The starting design is a 65-residue minibinder that lies along the edge of a cadherin domain from human Cadherin-23.

Target sequence: GITYYMERILEGATPGTTLIAVAAVDPDKGLNGLVTYTLLDLVPPGYVQLEDSSAGKVIANRTVDYEEVHWLNFTVRASDNGSPPRAAEIPVYLEIVDINDNNPIF

Starting binder: EERNGRSVAIAIRADDADDDVDEDDDGKKRYKVTYELNGKPRTAEVEVPADAPYIVVIVIDGDDD

Backbone model:
Amino acid sequence: GITYYMERILEGATPGTTLIAVAAVDPDKGLNGLVTYTLLDLVPPGYVQLEDSSAGKVIANRTVDYEEVHWLNFTVRASDNGSPPRAAEIPVYLEIVDINDNNPIF
Amino acid sequence: EERNGRSVAIAIRADDADDDVDEDDDGKKRYKVTYELNGKPRTAEVEVPADAPYIVVIVIDGDDD
Repeated sequence: GITYYMERILEGATPGTTLIAVAAVDPDKGLNGLVTYTLLDLVPPGYVQLEDSSAGKVIANRTVDYEEVHWLNFTVRASDNGSPPRAAEIPVYLEIVDINDNNPIF
Repeated sequence: EERNGRSVAIAIRADDADDDVDEDDDGKKRYKVTYELNGKPRTAEVEVPADAPYIVVIVIDGDDD
């Protein structure tokens, strides 16, 4: 498996725009019904939030403008509500791409 | 510090073959993902919001059972 996720996203997201969804699976327990998601280590703060702590939907909290920010970094923690609870974390690095250069050379 | 569990993340891009807007179900899309846990292949289905352009699947509690 991978220990981090990195993706390039176009600038221009407005508040409420879905940037990424995280889905958690527990292959051994089939879930106890609930997974709670949290965002940690936000750099910069104030750009992203979860729309709902039960769904893993990460949305823009403010306009994502390449001239202001080039990276949105955060860690997604998914915790089941088992007894005992278990959790997994994955760092996410979203590189903001300028709309005029949405196909960089690679 | 983790408990020696593995965090498995699988990246899915929504513009792969499903960019044709088939959101008639519930505004959700289902993905079948295959991953390896303790040397064994496993398959799971996940439902995610259909408006998410990128999806990351993480495995909770990758214990060695």

The binder's fifth strand and the loop after it pair with the target backbone, with Y54, V56, I58 and I60 hydrogen bonding to target A21, A23 and V25. Their side chains cover a largely hydrophobic strip that includes target Y5, I20, V22, A78 and I90. Around it, binder R13, R42, D51 and D63 form salt bridges with target E7, D28, K57 and R86, respectively.

Every structure and effect on binding here is computed, not measured. Each round makes replacements in the incumbent, the best design so far.

## Round 1: Y54V/D63E

If Y54V/D63E went into the binder, would the complex be more or less stable? About equally stable, by prediction, so the starting design stays. Valine keeps the backbone pairing but trades tyrosine's contacts with target E7, R8, I9 and I20 for target Y5. Glutamate preserves the salt bridge to target R86. The aromatic ring appears dispensable in this combination.

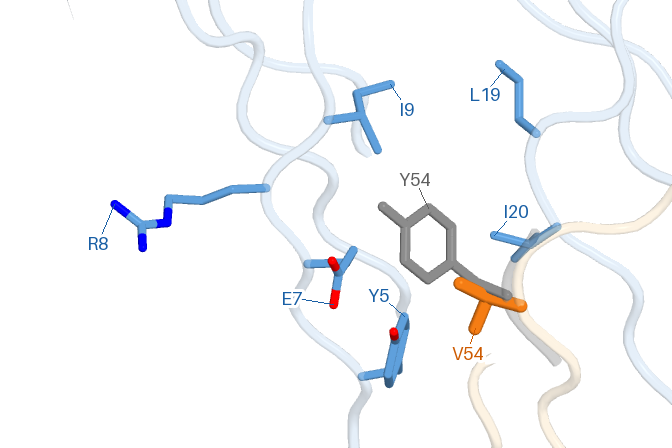
Y54V beside target Y5, E7, I9 and I20, with the old side chain gray, the new one orange and target residues blue. Each close-up shows one of several predicted models, with close polar atoms joined by dashes; some don't hold up in repeat predictions, and the text doesn't count them.

## Round 2: S7T/I58L

Assume S7T/I58L were introduced. Is binding predicted to drop? No, it stays level, and neither is kept. Leucine covers target V22, A24 and I90 just as isoleucine does. Threonine adds a hydrogen bond to the backbone of target A87, but binder A9 and A11 lose their original contacts, perhaps cancelling the gain.

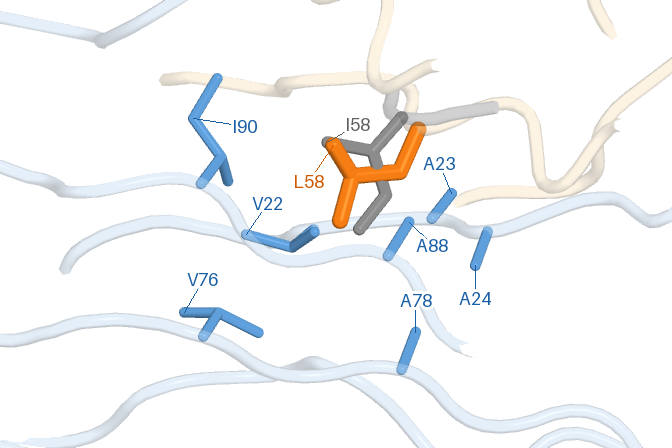
I58L among target V22, A24, A88 and I90.

## Round 3: A9F/P49Y

Does A9F/P49Y bind less or more avidly than the incumbent? Less avidly, by prediction, so it is set aside. Phenylalanine extends to target A88 and E89, and tyrosine to target A55, while binder V56 and V59 lose touch with target I20 and V25. The bulky rings may unsettle the central strand.

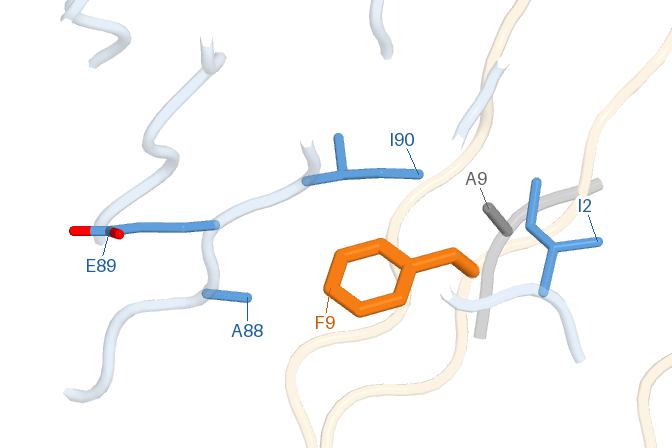
A9F beside target I2, A88, E89 and I90.

## Round 4: P53W/I55L/V59W/D63K

Is binding preserved with P53W/I55L/V59W/D63K? No, it is predicted to fall sharply, and the incumbent stands. The binder cannot be placed reliably, so its new contacts are unknown. Lysine puts a positive charge where aspartate pairs with target R86, and the tryptophans may crowd the interface, but no single replacement can be blamed.

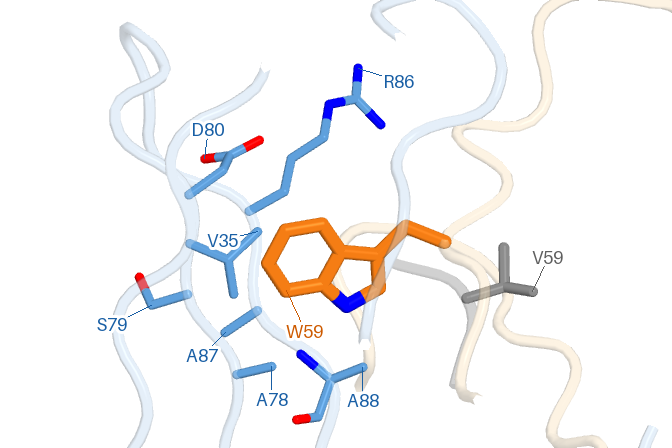
V59W with target V35, A78, D80 and R86.

## Round 5: E1Q/S7T/I58L/D65Q

Is E1Q/S7T/I58L/D65Q worth synthesizing for tighter binding? Probably, though the predicted gain is slight, and it becomes the incumbent. Leucine adds contact with target A88, while threonine only grazes target A87. The difference from round 2 is the removal of two terminal acidic side chains. Neither end has a steady partner, so direct contacts do not explain that difference.

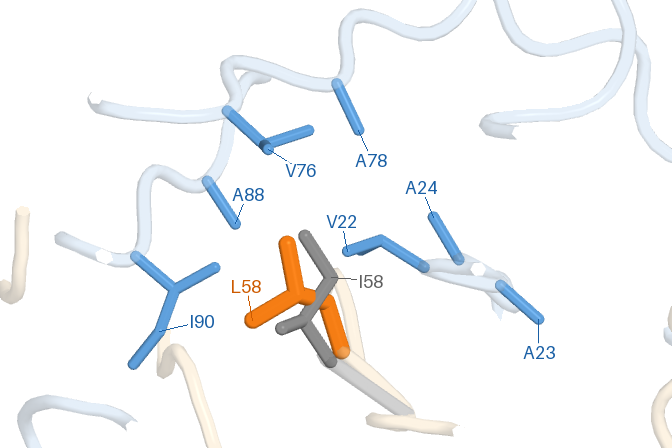
I58L with target V22, A24, A88 and I90.

## Round 6: T7Y/A44V/Y54K

Should we expect T7Y/A44V/Y54K to boost binding? No, expect no change, so the incumbent stays. Lysine forms a salt bridge with target E7 but gives up target Y5 and I9. The new tyrosine meets target A88 and E89, and valine reaches target P27. Gains and losses may balance.

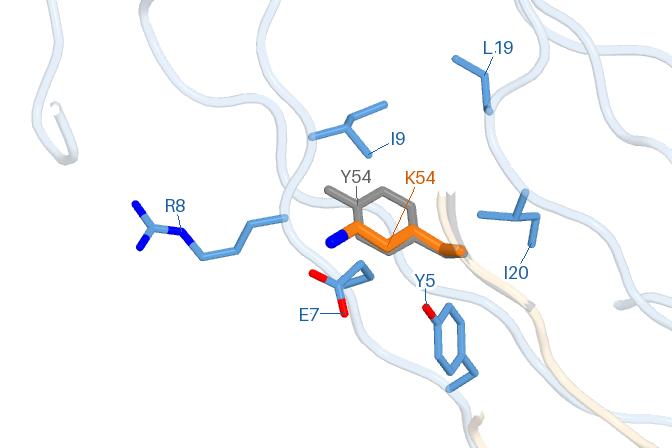
Y54K beside target Y5, E7, I9 and I20.

## Round 7: Q1E/R42Y/L58I/G62P

Would Q1E/R42Y/L58I/G62P make the complex more or less stable? It is modelled as about equally stable and is not adopted. Isoleucine touches the same target residues as leucine, and position 1 still has no steady partner. Tyrosine and proline both settle against target P27, with no evident net benefit.

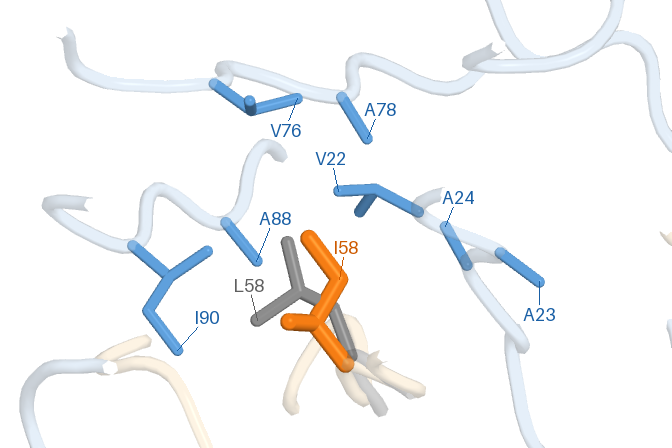
L58I among target V22, A24, A88 and I90.

## Round 8: T7L/Y54G

Suppose T7L/Y54G were introduced. Is binding predicted to drop? Yes, and the pair is discarded. Glycine keeps the backbone bond to target A21 but uncovers target Y5, E7, I9 and I20, and its flexibility suits strands poorly. That is a plausible cause, although leucine, now against target A87 and A88, may contribute.

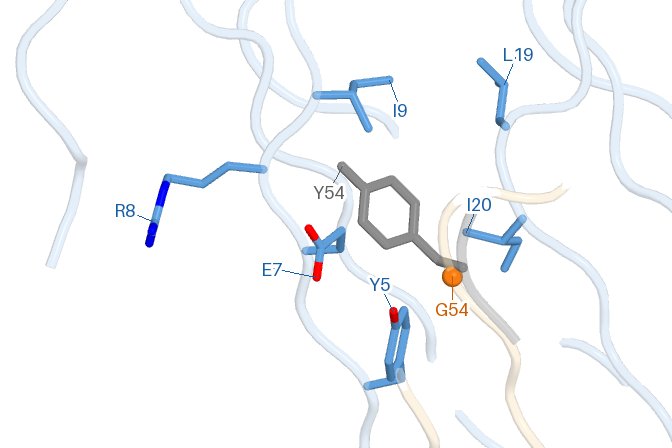
Y54G beside target Y5, E7, I9 and I20.

## Round 9: A44W/D51Q/Y54W/G62N

Would A44W/D51Q/Y54W/G62N bind less or more avidly than the incumbent? Far less avidly, the calculation says, so nothing carries forward. No trustworthy complex emerges to show why. Glutamine removes the charge that pairs with target K57, and tryptophan may be too large beside target V25 or I20.

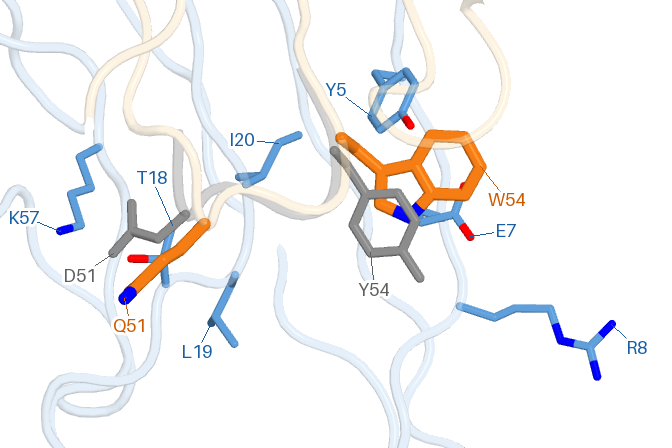
Y54W and D51Q with target Y5, E7, T18, I20 and K57.

## Round 10: R13M/R30F/L58M

Does R13M/R30F/L58M preserve binding? No, predicted binding is reduced, and the incumbent remains. M13 cannot make arginine's salt bridge to target E7, and F30 loses contact with target L31. M58 retains all of leucine's partners, which points tentatively to the lost arginines.

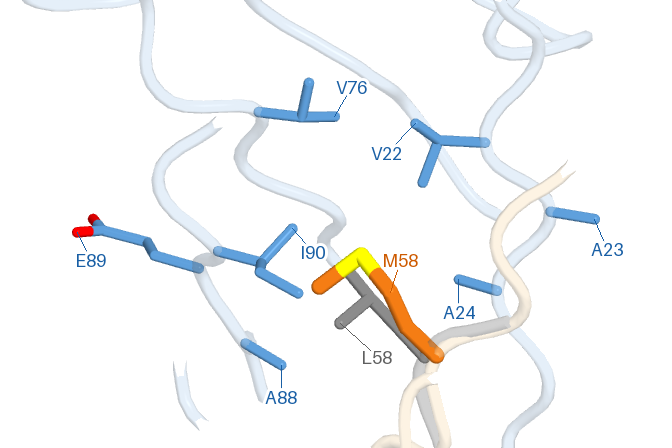
L58M among target V22, A24, A88, E89 and I90.

## Round 11: T7Y/E45Y

If the goal is tighter binding, is T7Y/E45Y worth making? Probably not: predicted binding is unchanged, and it is passed over. Binder Y7 hydrogen bonds to the backbone of target E89, but Y45 has less contact with target L31 than glutamate does. The bridge from binder R13 to target E7 also disappears.

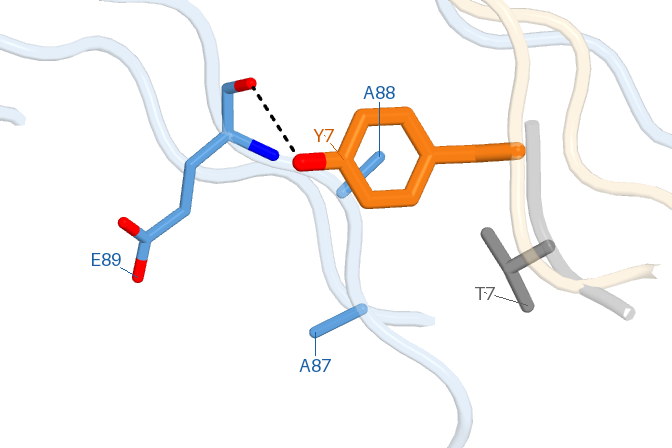
T7Y near target A87, A88 and E89, with the old binder laid onto the new pose.

## Round 12: N4L/V56I/D61N

Should we expect a boost from N4L/V56I/D61N? Yes, a boost is predicted, and this becomes the incumbent. Binder N4 has no steady partner, whereas leucine lies across target A87, A88 and E89. Isoleucine, one carbon larger than valine, keeps target Y5 and also reaches target V22 and I90. N61 only brushes target R86.

Nearby, binder E2 gains a hydrogen bond to target S79, and binder R3 pairs with the backbone of target P85. Fuller hydrophobic packing and an anchored N-terminal loop are likely explanations, though the replacements share the credit.

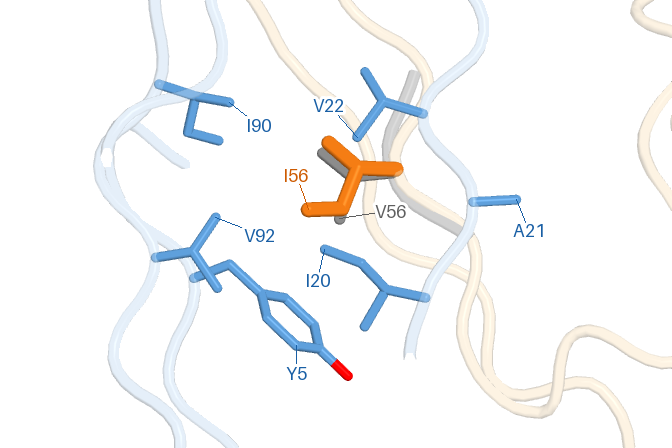
V56I among target Y5, I20, V22 and I90.

## Round 13: T7L/I56V/L58I

With T7L/I56V/L58I, would the complex be more or less stable? Less stable, by prediction, so the incumbent holds. Valine falls short of target V22 and I90, and leucine at 7 loses threonine's hydrogen bond to target E89. I58 stays well packed, but binder L4 loses target A88 and E89. Both strand and loop seem to loosen.

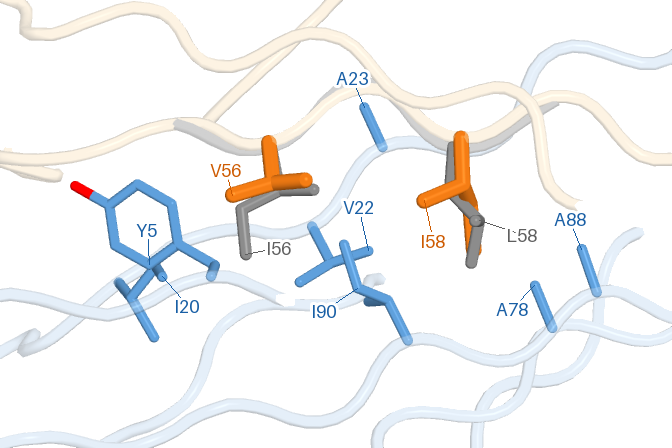
L58I and I56V with target Y5, V22, A88 and I90.

## Round 14: L4N/I56V/L58I/G62A

Assume L4N/I56V/L58I/G62A were introduced. Would predicted binding drop? Yes, and the variant is rejected. Asparagine gives up leucine's hold on target A87 through E89, and binder E2 loses its bonds to target R77 and S79. Valine again misses target V22 and I90, while positions 58 and 62 change less. This fits the reading of round 12.

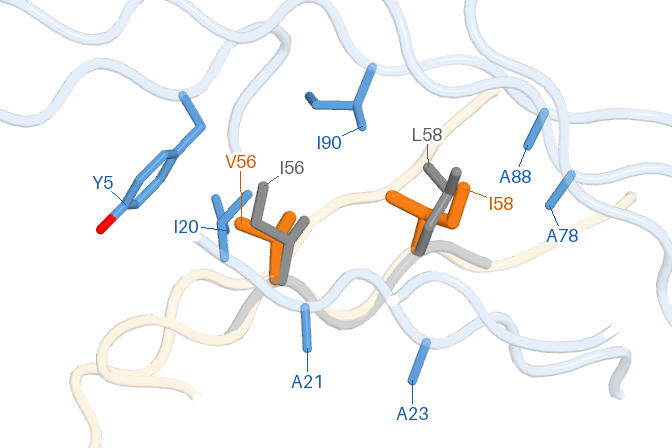
L58I and I56V with target Y5, I20, A88 and I90.

## Round 15: A11G/I12F

Does A11G/I12F bind less or more avidly than the incumbent? About equally, in the model, and it is not kept. Glycine removes the methyl group resting on target Y5, and phenylalanine only skims that ring. Binder R13 loses its bridge to target E7, while binder I56 gains target I20, possibly compensating.

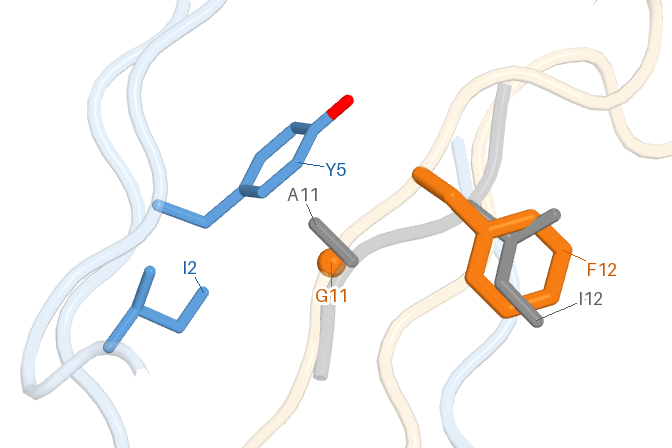
A11G and I12F beside target I2 and Y5.

## Round 16: L4R/T7S/G62A

Is binding preserved in L4R/T7S/G62A? No, it is predicted to weaken, so the incumbent continues. Arginine does not take over leucine's patch at target A87 through E89, and serine loses threonine's contacts with target T3, E89 and I90. Alanine merely grazes target P27. Binder E2 again lets go of target R77 and S79, suggesting a loosened loop.

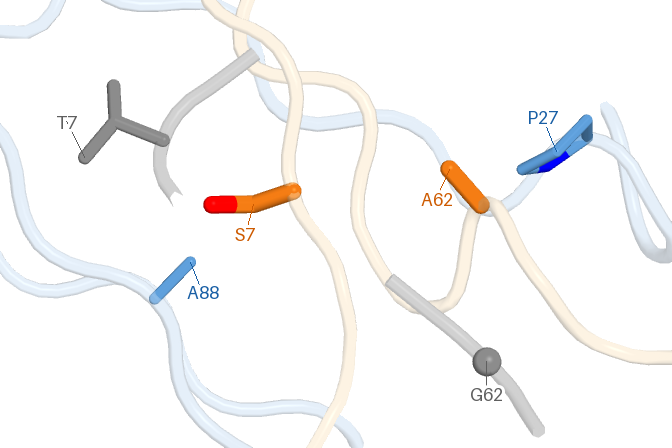
T7S and G62A near target P27 and A88, with the old binder laid onto the new pose.

## Round 17: V8I/D19N

Is V8I/D19N worth synthesizing for tighter binding? Likely so, for a slight predicted gain, and both replacements carry forward. Binder position 8 has only glancing contact with target I2 before and after, and position 19 has no steady partner. The contacts do not explain the improvement.

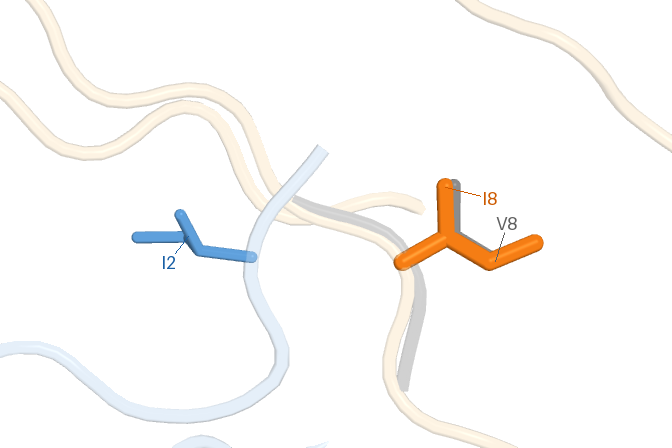
V8I beside target I2.

## Round 18: A11G/I12F

Should we expect A11G/I12F to boost binding in this new incumbent? No, expect a decline, and the pair is left out. Position 11 again loosens its contact with target Y5. This time binder E2 also loses target S79 and P85, and binder G5 its backbone bond to target A87, which may explain the difference from round 15.

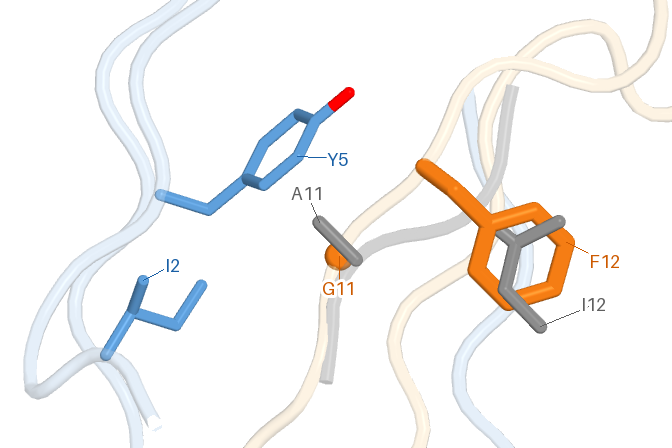
A11G and I12F with target I2 and Y5.

## Round 19: A11G/I12F/D15E

If A11G/I12F/D15E went in, would the complex be more or less stable? About equally stable, by prediction, leaving the incumbent in place. G11 and F12 again sit lightly against target Y5, and binder E15 has no steady partner. Its contacts cannot explain why this fares better than round 18.

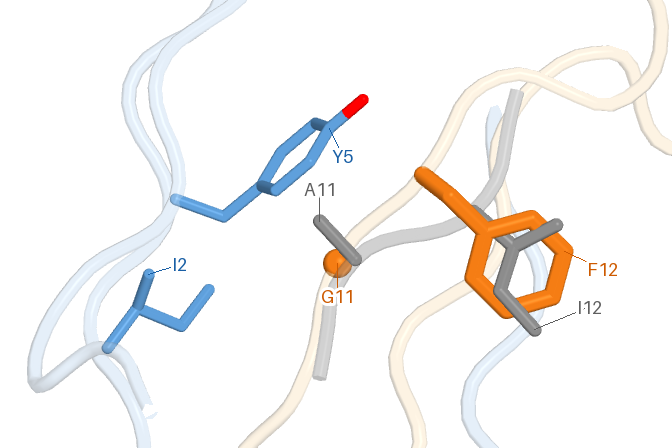
A11G and I12F near target I2 and Y5.

## What the target wants

The best design comes from round 17. It carries E1Q/N4L/S7T/V8I/D19N/V56I/I58L/D61N, has a confidently modelled interface and is predicted to bind far better than the start.

Final binder: QERLGRTIAIAIRADDADNDVDEDDDGKKRYKVTYELNGKPRTAEVEVPADAPYIIVLVINGDDQ

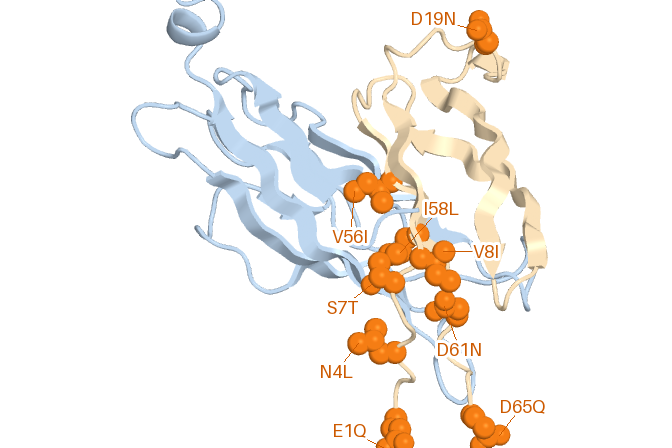
The final complex, with the target pale blue, the binder pale orange and side chains that differ from the start as orange spheres.

The predictions favor a binder strand paired with target A21, A23 and V25, with aliphatic side chains at 56, 58 and 60 covering the hydrophobic strip. Isoleucine at 56 reaches farther than valine, while leucine and isoleucine look similar at 58. Position 54 tolerates tyrosine, valine or lysine in the combinations tried.

They also favor an N-terminal loop held against target residues 85 to 90, with leucine at binder position 4, threonine at 7, and E2 reaching target R77 and S79. At the rim, binder R13 and D63 complement target E7 and R86, although the R13 bridge is sometimes lost at no predicted cost.

The predictions discourage polar side chains at binder position 4, glycine at 54, loss of the acids at 51 or 63, and large aromatics at 9, 44, 49, 53 or 59. These warnings all come from combined replacements, so they identify suspects rather than proven causes.